The surface this nanobody covers on its target, a methylated-DNA-protein-cysteine methyltransferase-like protein from Gammaproteobacteria, is formed mainly by two helices near the N-terminus and the loop between them, with the C-terminal segment alongside. All structures here are predicted, and every effect on binding is a judgment computed from the modelled interface, not a measurement.

Target sequence: MTATFNDQVYSILSQIPAGSVTSYGEIAKLAGYPSHARQVARVLKNLPKDTKLPWHRVLNSRHHIALPIDSPSGQQQRQRLLDEGAQIVGVRVSFPSSSSRLS

Starting nanobody: QVQLQESGGGLVQAGGSLRLSCTTSGRDFEVLIESWFRQAPGEEREFVGAIGWRDGSTYYADSVKGRFTISRDNAKNTFYLQMNSLKTEDTAVYYCAALILTPSSGGILRTYWGQGTQVTVSS

Co-folded model of the target and the binder:
């Protein structure tokens, strides 16, 4: 993992708005390394705890929260997504409509 | 339904300039990030640069930094890659890609790709 790849991931991550999600694989594709979904996950895992980057908006390819449900980060991800209007069933995340949120 | 199309490729002398365009067509979409990639024969696809819609921030690969500039024309749903001081090593097929939000996606962002445009830099 090079600083250039990390910077690409950070740049992509910074552009994901509230009320939307993407996947590790989609970020990897846009960074130019489509087979690097695991490396994206590693970059997100190593983010500082006080980061402002919206790591919580990144899911696996099934649109599931990949972090362990009992972990502090998994619970934080869940809560942040709920605050942004997500519906969560188990680990599966969806958004019923962005028009139902305060705009 | 959403499609990206590159244009502006061609043959150019080393030291010259060329501007590529990436136009997004379709209905009810929002482009969040636009990126440029290139691939020379027998080589892996290489990141060139990207621009973020929300803040206009740009990021470039070291190999093109200072020579290439990405810009946008929001009225035309078009992004540009301005390539200056071209070298023979810049010869490649250039692709645009974008992370796009559509109403039908249920908040799930997807990456779309163009079909590529050839840039050939002669010595």
């Amino acid at each position: 993992m090079t600083a250039t790849f990390n910077d690409q991931v950070y740049s992509i991550l910074s552009q994901i708005p509230a009320g939307s999600v993407t996947s590790y694989g989609e970020i990897a594709k846009l960074a130019g390394y489509p087979s690097h979904a695991r490396q994206v996950a590693r970059v997100l895992k190593n983010l500082p705890k006080d980061t402002k980057l919206p790591w919580h908006r990144v899911l696996n390819s099934r649109h599931h929260i990949a972090l362990p449900i009992d972990s502090p980060s998994g619970q934080q991800q869940r809560q942040r997504l709920l605050d942004e209007g997500a519906q969560i069933v188990g680990v599966r995340v969806s958004f019923p409509s962005s028009s139902s949120r305060l705009s | 339904q959403v499609q990206l199309q590159e244009s502006g490729g061609g043959l150019v002398q080393a030291g010259g300039s060329l501007r590529l365009s990436c136009t997004t067509s379709g209905r009810d979409f929002e482009v969040l990030i636009e990126s440029w990639f290139r691939q020379a024969p027998g080589e892996e696809r290489e990141f060139v640069g990207a621009i973020g819609w929300r803040d206009g921030s740009t990021y470039y690969a070291d190999s093109v930094k200072g020579r290439f500039t990405i810009s946008r024309d929001n009225a035309k749903n078009t992004f540009y890659l301005q390539m200056n001081s071209l070298k023979t090593e810049d010869t490649a097929v250039y692709y645009c890609a974008a992370l796009i939000l559509t109403p039908s996606s249920g908040g799930i962002l997807r990456t779309y790709w163009g079909q590529g445009t050839q840039v050939t830099v002669s010595s």

Numbering runs sequentially along each chain, without an antibody scheme, and residues belong to the nanobody unless marked as the target's. At the start, CDR3 forms backbone hydrogen bonds with target V21 in the loop, CDR1 rests against target I12, Q15, P17 and L30, and CDR2 and the framework cover more of the helices. Each variant is built on the current lead, the best design so far, and compared with it.

The first variant is P103->R, replacing a CDR3 proline that has no lasting contact with the target. The calculation favors it, and it becomes the current lead. The arginine lies against target L102, while L101 gains contact with target R101 and L102, and E30 forms a salt bridge with target R101. In this setting, the gain may come from engaging the target's C-terminal helix.

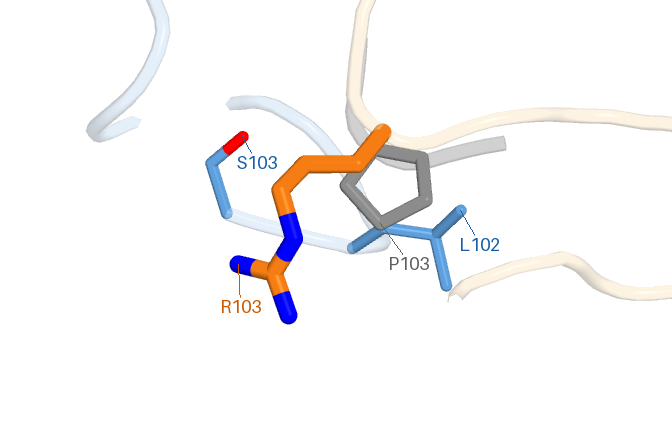
P103->R near target L102 and S103, with the old side chain in gray, the new one in orange and target residues in blue. Each close-up shows one of several predicted models, with close polar atoms joined by dashes; the discussion ignores those that don't recur across predictions.

S35->Y + G107->R changes a CDR1 serine that grazes target L30 and a CDR3 glycine whose backbone pairs with that of target V21. Predicted binding is far weaker. Y35 meets target L30, and R107 keeps the backbone bond while reaching target G19, S20, F95 and R101. However, I33 loses target L30, and F37 loses target A31 and G32. Added bulk at either small position may unseat the neighboring contacts.

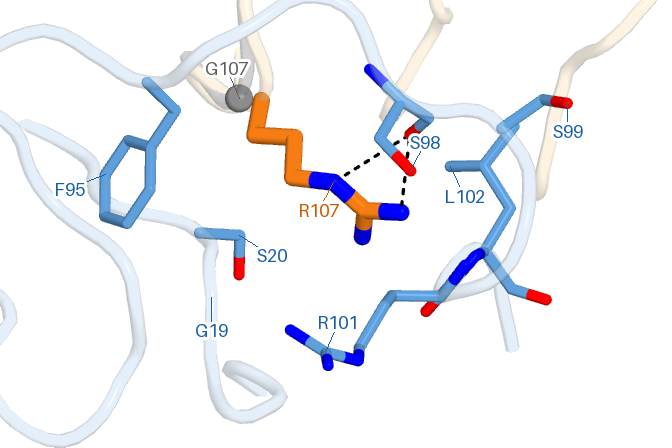
G107->R with target G19, S20, F95 and R101 among the surrounding residues.

In L32->G + L99->W, the CDR1 leucine being replaced rests on target P17, and the CDR3 leucine on target L30. This variant scores below the current lead. The tryptophan spreads across target I12, I16, T22 and L30 and hydrogen-bonds to that threonine, but G32 only skims target Q15, and F37, L101 and L109 each give up some contact. Uncovering the target proline or crowding in a large ring could each be responsible.

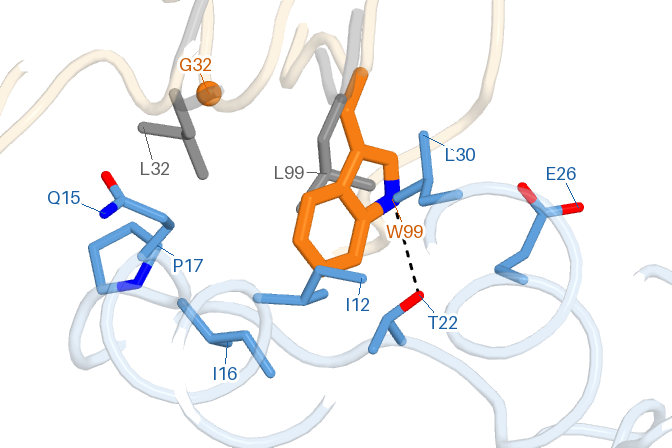
L32->G + L99->W with target I12, Q15, I16, P17, T22, E26 and L30.

V31->I lengthens a CDR1 valine that does not consistently touch the target. The calculation sees essentially no difference, and the current lead stays. Isoleucine also remains out of contact, which probably explains the tie, although I33 loses target L30 and F37 loses target A31.

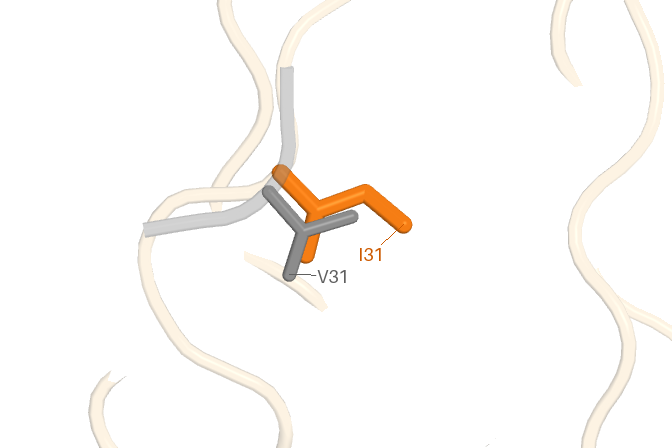
V31->I, with no target residue close enough to be drawn.

T111->Y replaces a CDR3 threonine that hydrogen-bonds to target E26 through both backbone and side chain. By the model, the variant is much less likely to bind. Tyrosine lies against target K29 and L30, and both bonds to the glutamate disappear. The ring may be too large to let the backbone sit close to this helix.

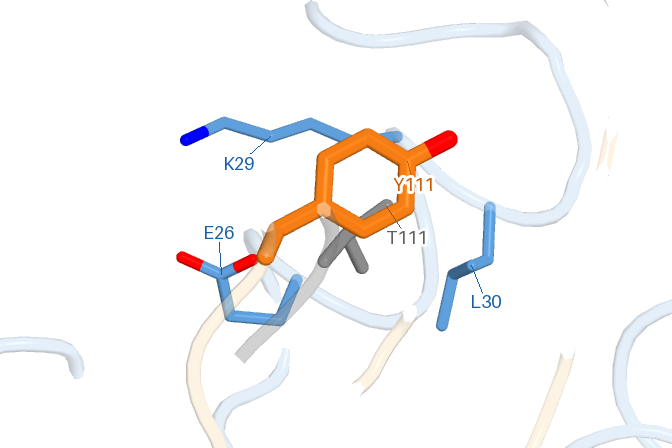
T111->Y beside target E26, K29 and L30.

L32->Y + R110->H alters the leucine on target P17 and a CDR3 arginine in faint contact with target E26 and H63. The pair scores above the current lead, and both replacements are carried forward. Y32 still covers the proline and adds a hydrogen bond to target R101, while H110 settles against target E26 and hydrogen-bonds to it. L109 loses some packing against target V21 and T22. Aromatic rings suit proline surfaces, and histidine may fit beside the glutamate better than the longer arginine, but neither replacement can be credited alone.

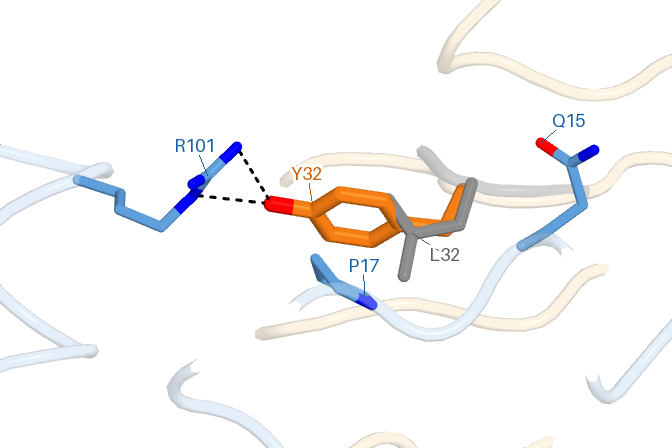
L32->Y with target Q15, P17 and R101.

V31->I is now made on this updated lead, where the valine still has no regular partner on the target. Predicted binding is essentially unchanged, so valine stays. The isoleucine finds no partner either, and the loss of R54's packing against target Q15 has no evident cost.

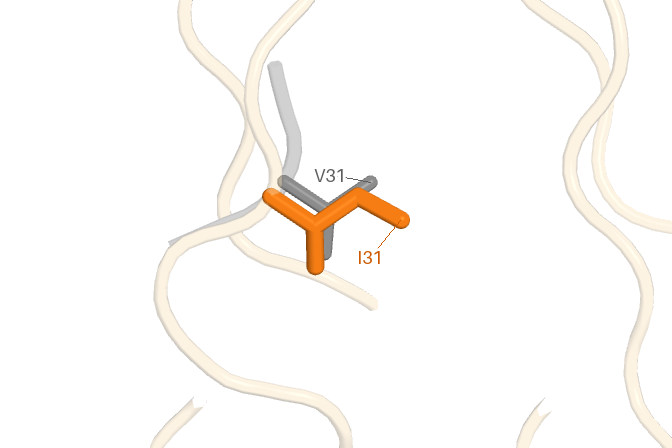
V31->I in close-up, without any target residue in drawing range.

D55->T + L101->V changes a CDR2 aspartate that here only brushes target Q15 and a CDR3 leucine resting on target L102. The calculation strongly disfavors the combination. T55 hydrogen-bonds to target Q15, though R54 no longer packs there, and V101 hardly reaches target R101 and L102. Shortening a hydrophobic contact is a plausible cause, but this pair alone cannot establish it.

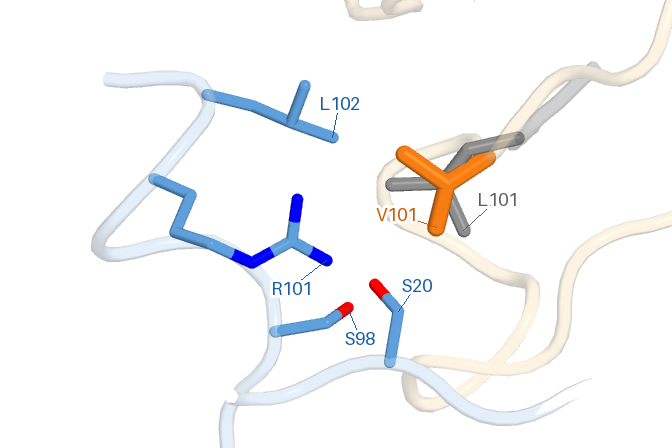
L101->V with target S20, S98, R101 and L102.

T111->V replaces the threonine that, in the current lead, hydrogen-bonds to target E26 and lies against target K29 and L30. Predicted binding is stronger, and this variant takes over as the current lead. Valine keeps the backbone bond to target E26 and fits against that residue and target L30. With nearly the shape of threonine but a methyl in place of the hydroxyl, it probably suits the partly nonpolar surface while avoiding the bulk of tyrosine.

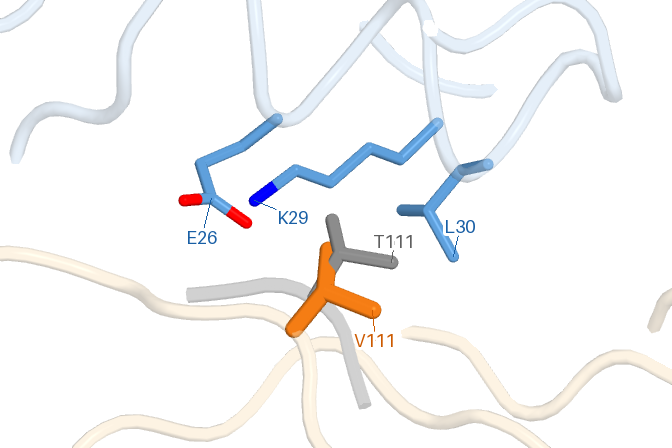
T111->V beside target E26, K29 and L30.

D55->Y puts an aromatic ring in place of the CDR2 aspartate, now hydrogen-bonded to target Q15. It scores level with the current lead and is not kept. Tyrosine makes no persistent contact, which suggests that the lost bond contributes little, as is common when water can satisfy the same polar groups.

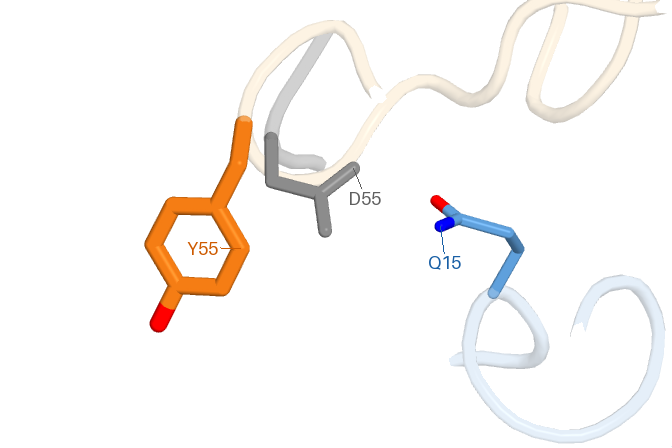
D55->Y near target Q15.

L109->I changes a CDR3 leucine that sits against target I16 and S20 while its backbone bonds to target V21 and T22. The model rates this variant less likely to bind. Those backbone bonds survive and I33 gains target L30, but contact with target I16 is lost, as is a backbone bond from G107 to target S98. Isoleucine branches closer to the backbone and probably fills this spot less well.

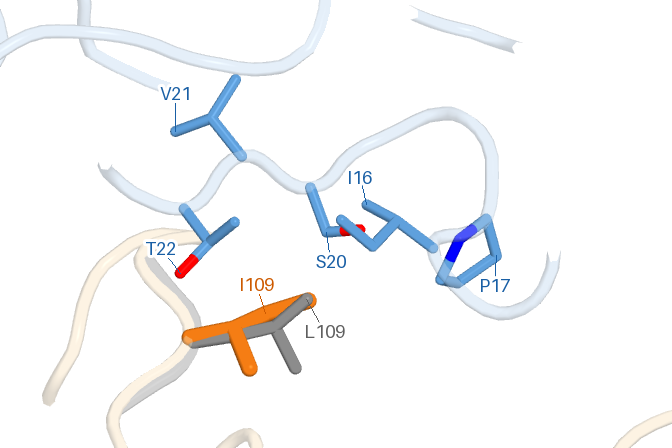
L109->I with target I16, P17, S20, V21 and T22.

D55->T, on its own this time, replaces the aspartate bonded to target Q15. The calculation has no clear preference, and aspartate is retained. Threonine supplies a hydrogen bond to the same glutamine, and the G107 bond to target S98 drops out without apparent penalty. This points to L101->V as the likelier cause of the earlier pair's large drop, although the lead has changed in between.

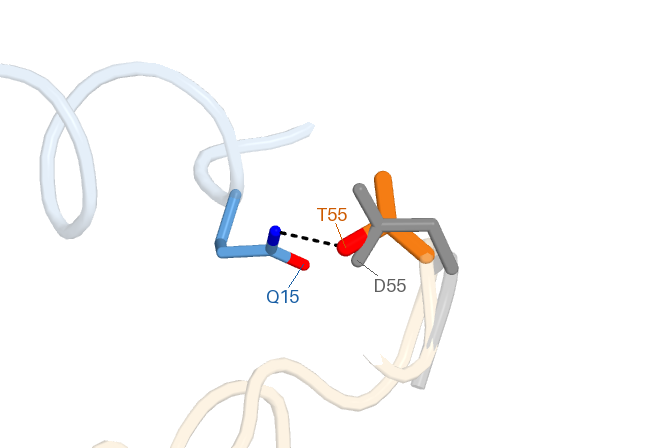
D55->T near target Q15.

R103->P restores the starting proline where the arginine now only skims target S99, L102 and S103. Predicted binding holds steady, and the current lead keeps its arginine. Proline makes no lasting contact, and G107 again loses target S98. The arginine's early advantage seems to depend on context, perhaps mattering less once the other replacements are present.

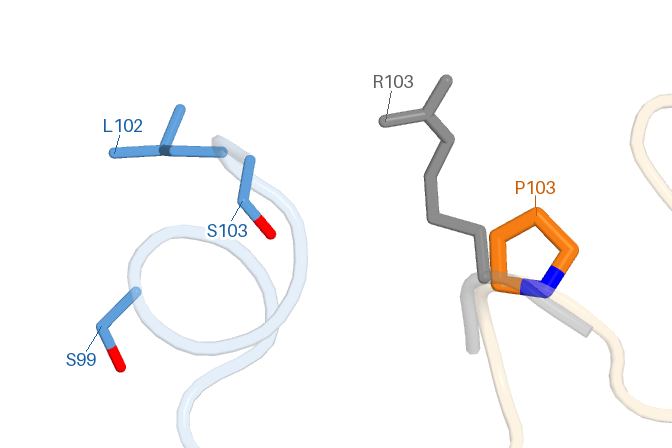
R103->P with target S99, L102 and S103.

T102->I exchanges a CDR3 threonine that lightly touches target L102. By the model, it is about as likely to bind as the current lead, which stays. Isoleucine does not settle on the target, E30 loses target L102, and G107 loses target S98. Extra hydrophobic surface presumably offers little without something to cover.

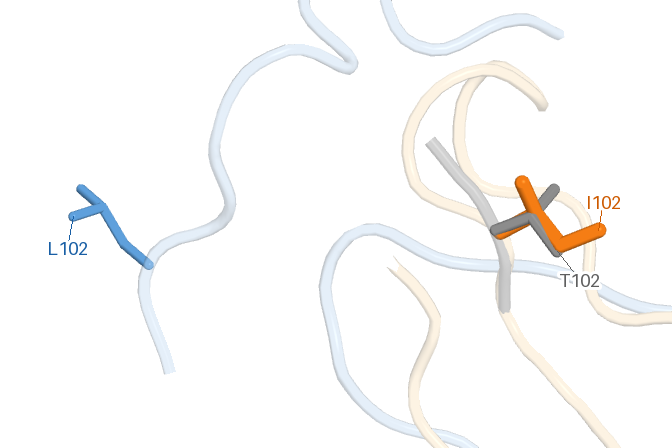
T102->I near target L102.

I33->L + I108->R replaces a CDR1 isoleucine lying on target I12 and Q15 and a CDR3 isoleucine lying on target H63. The pair is neither favored nor disfavored and is set aside. L33 adds target L30, and R108 hydrogen-bonds to target H63 and the backbone of target V93, while G107 loses target S98. The arginine also comes near the positive charge of target R92, which may offset its new bonds.

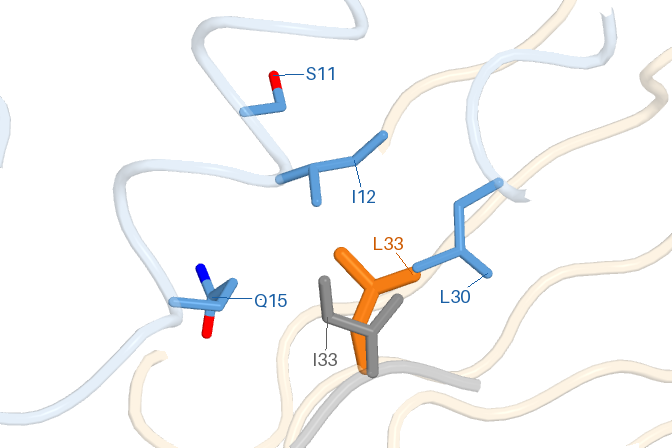
I33->L with target S11, I12, Q15 and L30.

L99->M puts a more flexible side chain in place of the CDR3 leucine on target L30. It scores on a par with the current lead, so leucine remains. Methionine additionally reaches target I12, T22 and E26, and Y32 and I33 gain packing, while G107 loses target S98. The contacts do not explain why this wider coverage brings no gain.

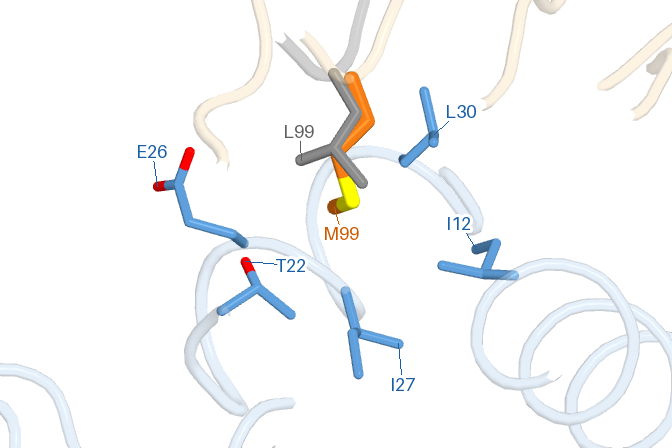
L99->M with target I12, T22, E26, I27 and L30.

L109->Y introduces a ring where leucine fits against target I16 and S20. This variant scores far below the current lead. Tyrosine preserves the backbone bonds, touches target P17 and S20, and hydrogen-bonds to target R101, with I33 and I108 also gaining contacts. Yet it leaves target I16, and V111 loses target L30. Both replacements at 109 give up target I16, suggesting that leucine's fit there matters more than an added polar bond.

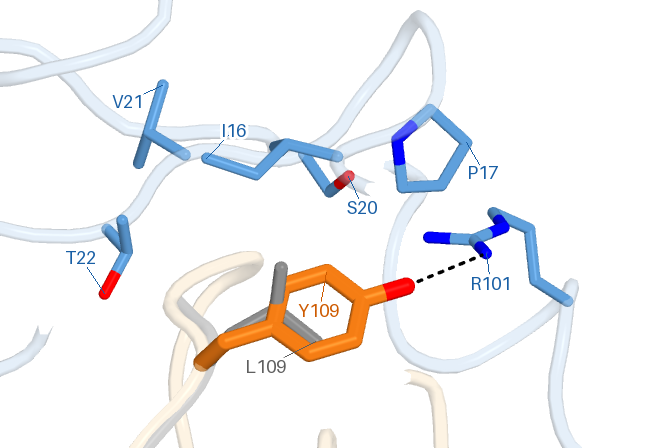
L109->Y with target I16, P17, S20, V21, T22 and R101.

The best design overall carries L32->Y + P103->R + R110->H + T111->V. Its predicted binding is far stronger than that of the start, and its interface is modelled with confidence.

Final nanobody: QVQLQESGGGLVQAGGSLRLSCTTSGRDFEVYIESWFRQAPGEEREFVGAIGWRDGSTYYADSVKGRFTISRDNAKNTFYLQMNSLKTEDTAVYYCAALILTRSSGGILHVYWGQGTQVTVSS

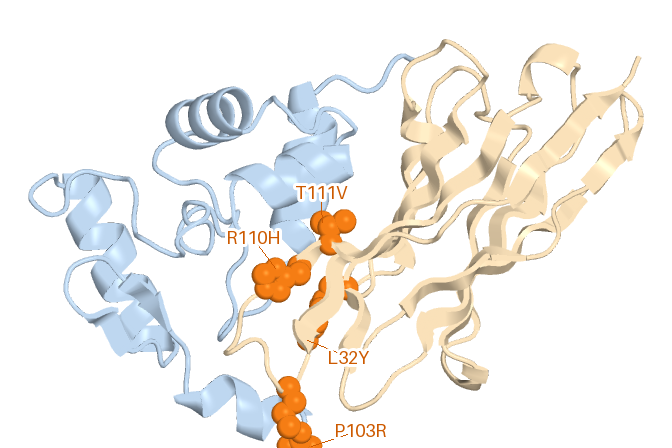
The whole final complex, with the target in pale blue, the nanobody in pale orange and the side chains that differ from the start as orange spheres.

Against this target, the predictions favor a CDR3 held by backbone hydrogen bonds, from G106 to target F95, from G107 and L109 to target V21, and from position 111 to target E26. They prefer leucine at 109, reaching target I16, and a compact nonpolar valine at 111, beside target L30. Tyrosine at 32 over target P17 and histidine at 110 are favored as a pair, and leucine at 101 is probably worth keeping against target L102. I33, F37 and L99 supply hydrophobic cover on the helices, with methionine tolerated at 99. Positions 31, 55 and 102 accept the alternatives tried, as does 103 once the other replacements are in place.

The predictions argue against tyrosine at 109 or 111 and isoleucine at 109. They also disfavor enlarging 35 and 107 together, and combining glycine at 32 with tryptophan at 99. On this surface, computed binding tends to reward a side chain that fits the existing space more than a larger one that touches more of the target.